Student: The target is a bacterial STAS domain-containing protein.

Target sequence: MLRITPLSQTEEETVIRIEGQVTGADVVLVDQEIQARFEQTRRLILDLQGLKHIDREGLHMLKRWSANALVLRGSSPFVRTLLDNHGLSGGLEQVEG

Starting minibinder: SPEDEADVERNRPKIETIGIYPKGDVEDAGATKEETRAKVRQLVKNMRKNGFSKAVAKAMARYLMTLGHKDVAEAGEEVLKELN

Predicted starting complex, target first:
């Protein structure tokens, strides 16, 4: 089950939480949400603390958005490894450091 | 050890998920032997960096040897020897 929860939204920065699984048809739903959010904000942060799984299509989808100001935070060791293996290791946690 | 085997079995689904995606990517890209070797090595390195135990990393290397791709299997064997 996929759940998307907005945590904050400003013109400069929006944070949304992605929970459950990003697989199959849900990949399209997340893609559409990201697209809609970038129409309203300059930077989008995905809080992945509750993300349990993402499939190959989901990883490729996030890769397409990596040219935008997309930040991935809080992933589990498992999801982080999937992200790292697909070139999504450039999370912006360094900015908060 | 029993703790190591329990950790491997607890992580078995994750091992299989992490390991199968690079095989598909290597096949789709028509990767060279050296590109495949680099990808497998980076995969296991990323697992260790992200907190997976040495026992789980060894299990990953063994899993990669079962996937039916010659270059992936050879790289998995090399990594397993380095982890010992």

Tutor: Every structure and every effect on binding discussed here comes from computer prediction, with nothing measured.

Student: How do D25Q and N46R together alter the binder's predicted interaction with the target?

Tutor: It is greatly diminished. In the starting design, the binder's Asp25 on helix 1 forms a salt bridge with target Arg56 and a hydrogen bond to His86. Its Asn46 on helix 2 lies against target Asp84 and hydrogen-bonds to Asn85. The mutant cannot be placed reliably on the target, and either mutation could be responsible.

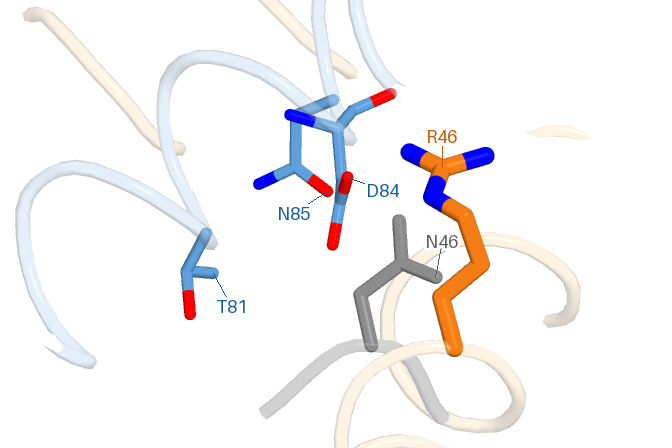
N46R is overlaid on the earlier design's pose near target Thr81, Asp84 and Asn85, with the old side chain gray, the new one orange and target residues blue. The close-ups each come from a single predicted structure, whose polar contacts are dashed; the text goes by what most predictions agree on, which may be fewer bonds.

Student: Should the mutant with D28W and K39Y bind worse than the best design so far?

Tutor: Yes, it is predicted to be worse. The binder's Asp28 makes a second salt bridge to target Arg56, whereas Trp28 finds no lasting contact. Lys39 only grazes target Asn85, and Tyr39 only grazes Asn85 and His86. The lost charge pair is a plausible cause, though the mutations are not separated.

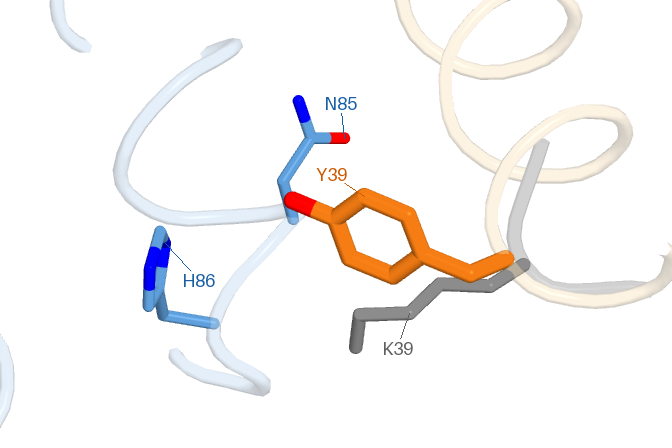
K39Y is shown with target Asn85 and His86.

Student: Would T17H with D25Y bind better or worse?

Tutor: Much worse; predicted binding drops sharply. Thr17 on the binder's first helix rests against target Phe78, and Asp25 engages Arg56 and His86. Both become bulky rings, and the acidic charge disappears. No dependable binding arrangement emerges, so the new contacts are unknown.

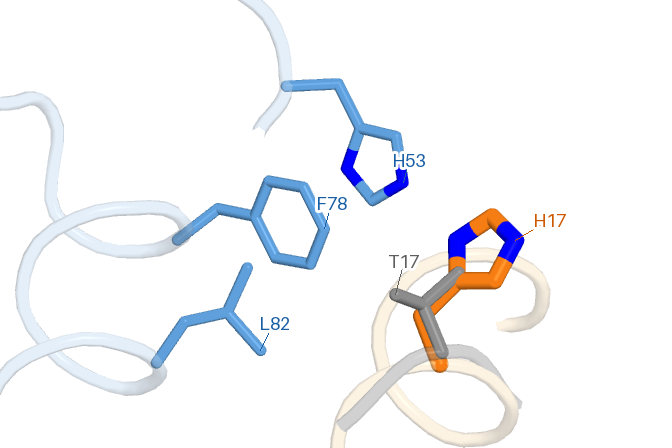
T17H is shown with target His53, Phe78 and Leu82.

Student: If the binder carried G24L, would its binding get stronger?

Tutor: No, it is predicted to weaken greatly. The binder's Gly24, in helix 1, just brushes target Arg56. Leucine adds a branched side chain where there was none, and the model no longer settles on a trustworthy complex. That slight original contact does not explain so large a loss.

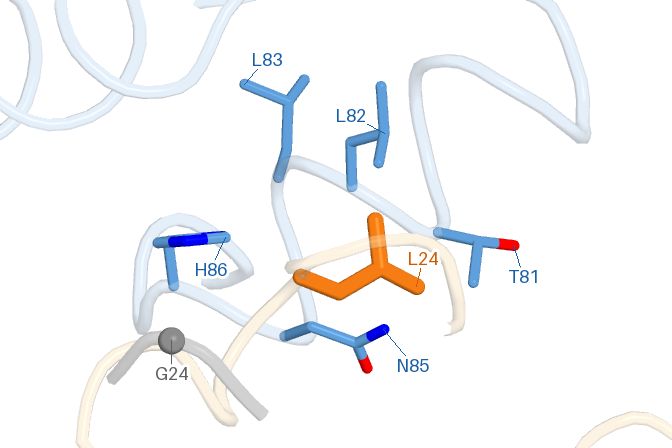
G24L is overlaid on the earlier design's pose, with target Thr81, Leu82, Leu83, Asn85 and His86.

Student: Which direction does binding move with K14M?

Tutor: Downward, in the prediction. The binder's Lys14, on helix 1, lies against target Phe78, and so does Met14. Methionine might seem a natural partner for an aromatic ring, but the contact is the same and offers no explanation for the decline.

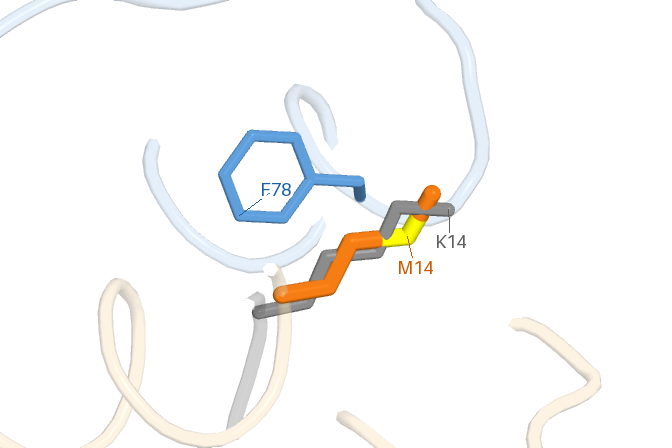
K14M is shown with target Phe78.

Student: Tell me whether Y21N leaves the binder better or worse.

Tutor: Far worse in predicted binding. The binder's Tyr21 hydrogen-bonds to the backbone of target Ile54 and nestles among Asp55, Arg56, Leu59, Leu82 and His86. With Asn21, the binder's placement becomes uncertain. Asparagine can form hydrogen bonds, but it probably lacks the reach and broad ring surface this site needs.

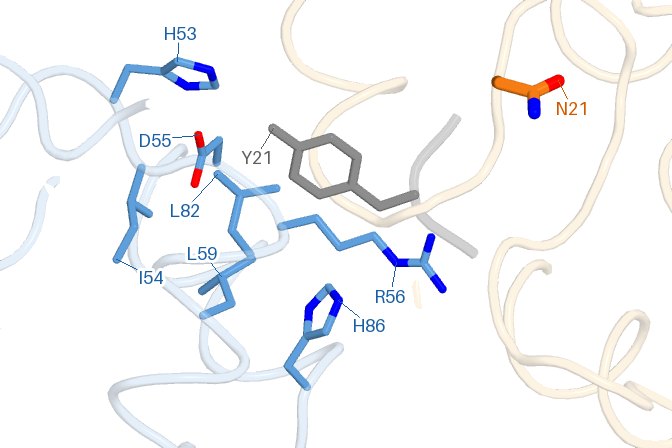
Y21N is overlaid on the earlier design's pose among target His53, Ile54, Asp55, Arg56, Leu59, Leu82 and His86.

Student: How do K14H and L43A alter the interaction?

Tutor: The predicted interaction is enhanced, and this becomes the best design so far, replacing the starting one. His14 keeps the contact with target Phe78. On helix 2, Leu43 pressed against target Asn85, while Ala43 only skims Thr81 and Asn85. Elsewhere, the binder's Thr17 gains contact with target Leu82, the Gly24 backbone hydrogen-bonds to Arg56, and Asp25 hydrogen-bonds to His60. A smaller residue at 43 may let the binder settle differently, but neither mutation can take sole credit.

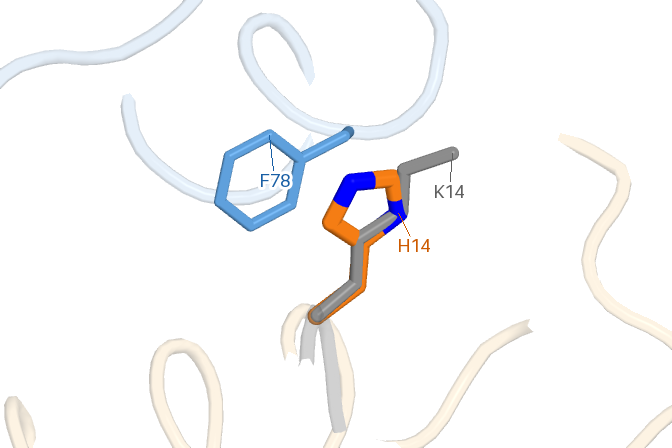
K14H is shown with target Phe78.

Student: Should the D25F mutant bind worse than that design?

Tutor: Yes, far worse by prediction. The binder's Asp25 pairs with target Arg56 and hydrogen-bonds to His60 and His86, while Phe25 holds on to nothing. The binder's Thr17 also loses target Leu82, and Tyr21 loses hydrogen bonds to His53 and the Ile54 backbone. An uncharged ring seems a poor match for this basic, polar patch.

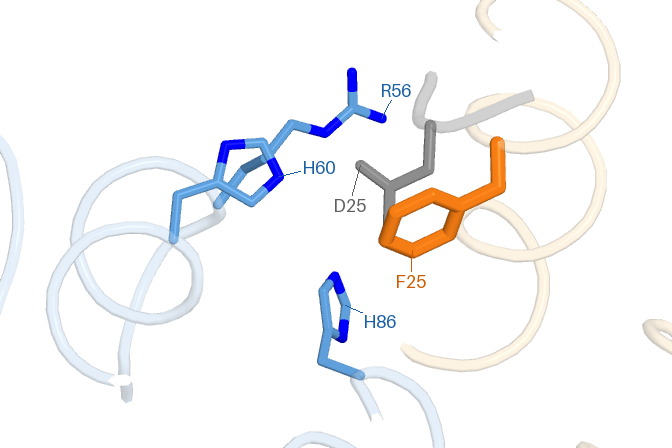
D25F is shown with target Arg56, His60 and His86.

Student: And does D25Y bind better or worse than the best design so far?

Tutor: Much worse; computed binding falls steeply. Despite its hydroxyl, Tyr25 keeps none of the aspartate's contacts. The binder's Tyr21 loses target His53, Ile54 and Asp55, and instead touches Asn85 and hydrogen-bonds to its backbone. The two aromatic mutants suggest that a compact acid at 25 also helps keep Tyr21 in place.

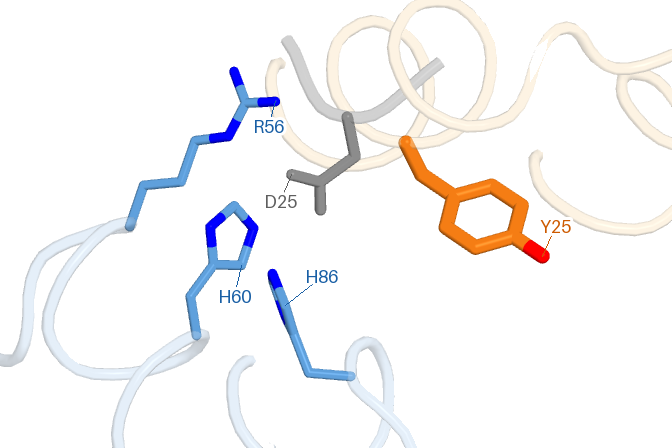
D25Y is shown with target Arg56, His60 and His86.

Student: If the binder carried A43K, would binding get stronger?

Tutor: No, it is expected to weaken greatly. Where Ala43 made only glancing contact, Lys43 leans on target Asn85 and hydrogen-bonds to its backbone. But the binder's Thr17 loses target Leu82, Tyr21 loses its bond to His53, and Gly24 loses its bond to Arg56. A long side chain on helix 2 may gain a local contact at the expense of how helix 1 sits.

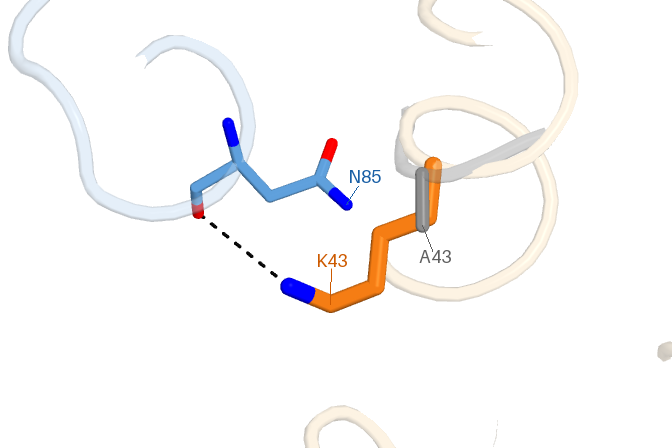
A43K is shown with target Asn85.

Student: Which direction does binding move with I18V?

Tutor: Far downward, as modelled. Val18 on the binder's first helix touches target Phe78 and Thr81, just as Ile18 does. Yet the binder's Thr17, Tyr21 and Gly24 lose the same contacts as with A43K. Valine is only one carbon smaller, so the seating of this helix may depend on filling the space closely.

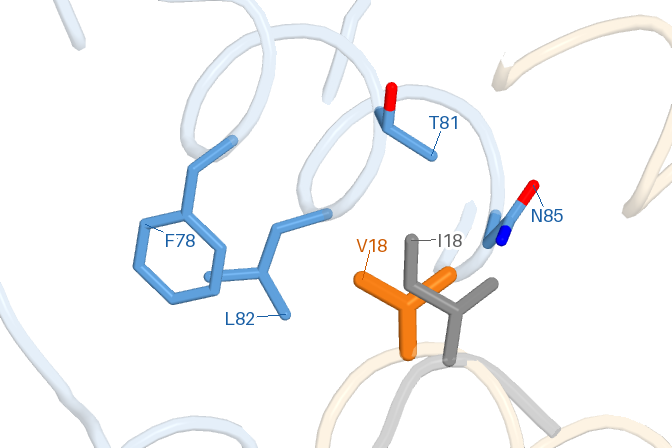
I18V is shown with target Phe78, Thr81, Leu82 and Asn85.

Student: Tell me whether Q42A with N46T leaves binding better or worse.

Tutor: Far worse, according to the prediction. The binder's position 42, on helix 2, hardly meets target Asn85 before or after. Thr46 preserves the asparagine's contact with target Asp84 and hydrogen bond to Asn85, and adds Thr81. The binder's Tyr21 loses its bond to target His53, but these small differences do not account well for the drop.

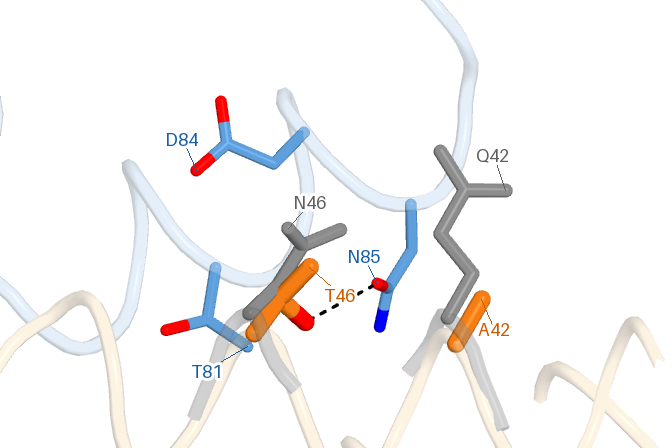
N46T and Q42A are shown with target Thr81, Asp84 and Asn85.

Student: How does G24L alter the interaction in the design that has His14 and Ala43?

Tutor: The predicted interaction is enhanced, making this the best design so far. The backbone hydrogen bond from the binder's Gly24 to target Arg56 gives way to Leu24 resting against that arginine, while Asp25 loses its bond to target His60. Leucine can cover the hydrocarbon stretch of an arginine, and it favors a helix more than glycine does. However, the same mutation did great harm in the starting design, so any such benefit apparently depends on K14H, L43A or both.

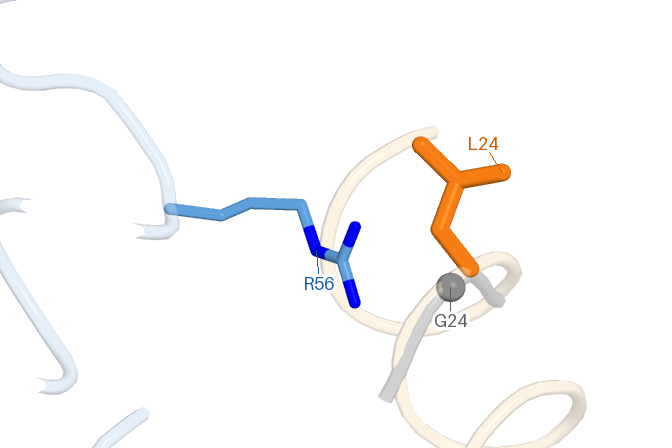
G24L is shown with target Arg56.

Student: Should the mutant with Y21F and D25Q bind worse than the best design so far?

Tutor: Yes, it is predicted to be far worse. The binder's Phe21 still sits against target Arg56, Leu59, Leu82 and His86, but it lacks the tyrosine's hydrogen bonds to His53 and Ile54 and its contact with Asp55. Gln25 bonds to the backbone of target Asn85 in place of engaging Arg56 and His86. The binder's Ile18 gains target Leu82, which seemingly cannot offset removing both a hydroxyl and a charge. How the cost divides is unknown.

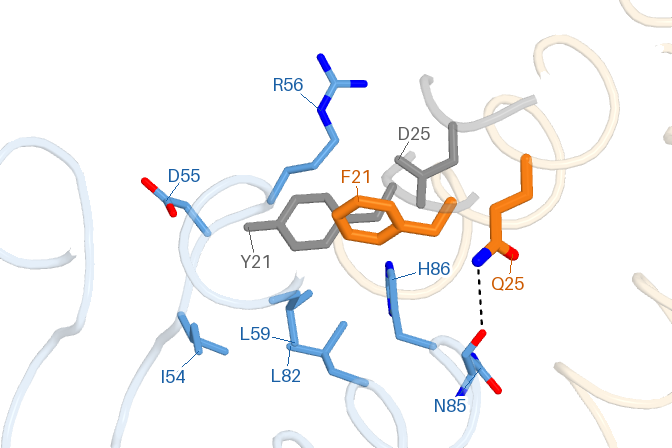
Y21F and D25Q are shown with target Ile54, Asp55, Arg56, Leu59, Leu82, Asn85 and His86.

Student: Does I18E with Y21A bind better or worse?

Tutor: Much worse; modelled binding falls heavily. The binder's Ile18, which lay against target Phe78 and Thr81, becomes charged, and the widely connected Tyr21 shrinks to a methyl side chain. No credible complex is found. Both positions have already proved sensitive alone, so either mutation might be enough.

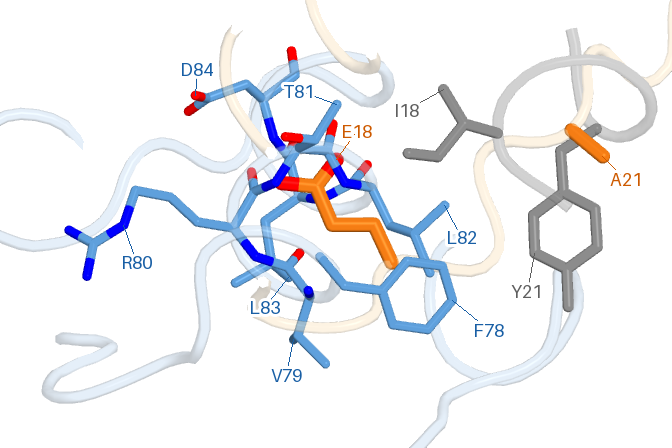
Y21A and I18E are overlaid on the earlier design's pose, with the target stretch from Phe78 to Asp84.

Student: If the binder carried P22L and E34D, would binding get stronger?

Tutor: Yes, it is predicted to strengthen, and both mutations join the best design so far. Neither position 22 on the binder's first helix nor 34 on its second keeps contact with the target, before or after, so contacts do not explain the gain. Proline strains helices, and replacing it beside Tyr21 might steady the binding face, but that is conjecture and E34D may contribute.

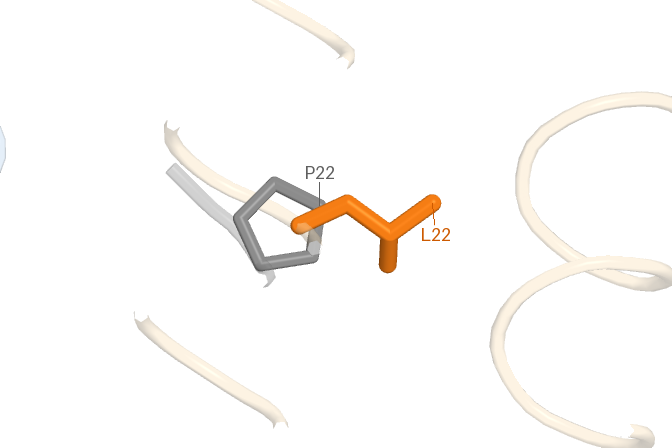
P22L is shown, with no target residue near enough to draw.

Student: Which direction does binding move with Y21L and A43L?

Tutor: Steeply downward in the prediction. The binder's Leu21 retains only target Arg56, giving up the tyrosine's hydrogen bond to Ile54 and contacts with Asp55, Leu59 and Leu82. Leu43 rests on target Asn85, which alanine merely grazed. The losses at 21 look the likelier cause, although restoring bulk at 43 could also hurt.

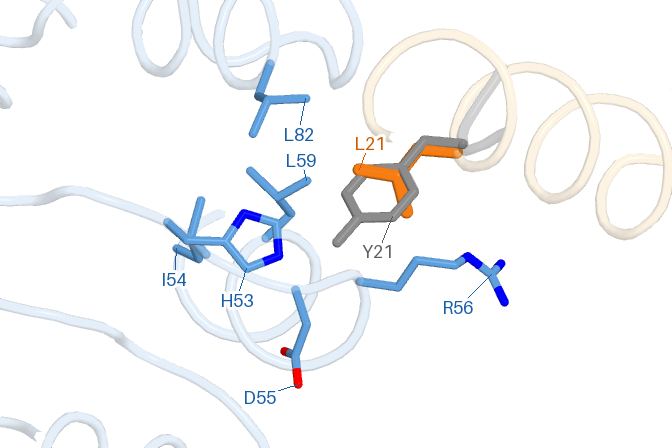
Y21L is shown with target His53, Ile54, Asp55, Arg56, Leu59 and Leu82.

Student: Tell me whether H14E with H69N leaves binding better or worse.

Tutor: Neither; predicted binding looks about equal, and the mutations are not kept. The binder's Glu14 lies against target Phe78 as His14 does, and loop position 69 has no persistent target contact either way. This suggests that histidine is not essential at 14.

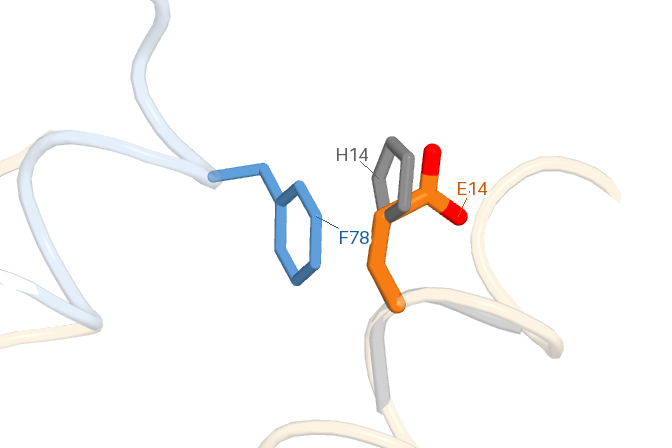
H14E is shown with target Phe78.

Student: Which design is best overall?

Tutor: The one carrying K14H, P22L, G24L, E34D and L43A. It is predicted to bind far better than the starting design, with a confidently modelled interface.

Final sequence: SPEDEADVERNRPHIETIGIYLKLDVEDAGATKDETRAKVRQAVKNMRKNGFSKAVAKAMARYLMTLGHKDVAEAGEEVLKELN

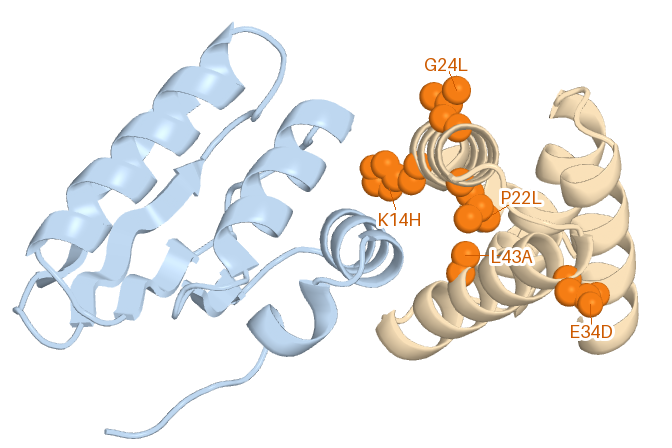
The whole final complex is shown with the target pale blue, the binder pale orange and side chains that differ from the start as orange spheres.

Student: So what does this target want from a binder?

Tutor: On helix 1, the predictions favor Tyr21, whose ring sits among target Asp55, Arg56, Leu59 and Leu82 and which hydrogen-bonds to the Ile54 backbone. They favor acids facing target Arg56, most clearly Asp25 and probably Asp28. Leu24 can join them, though it helps only in the design already carrying His14 and Ala43. Around target Phe78, they favor the full-sized Ile18, accompanied by Thr17, His14 and the loop residue Phe52.

On helix 2, the favored design offers polar side chains: Asn46 hydrogen-bonds to target Asn85, Lys49 pairs with Asp84, and Asn50 hydrogen-bonds to Thr81 and Asp84. Lys49, Asn50 and Phe52 are never varied, so their importance is inferred from contacts alone. Small alanine suits position 43, and Leu22 with Asp34 helps without touching the target.

The predictions argue against replacing the binder's Tyr21, putting aromatic rings at 25, trimming Ile18, or placing methionine at 14 or lysine at 43. They also warn against pursuing one new contact at the cost of those that seat helix 1.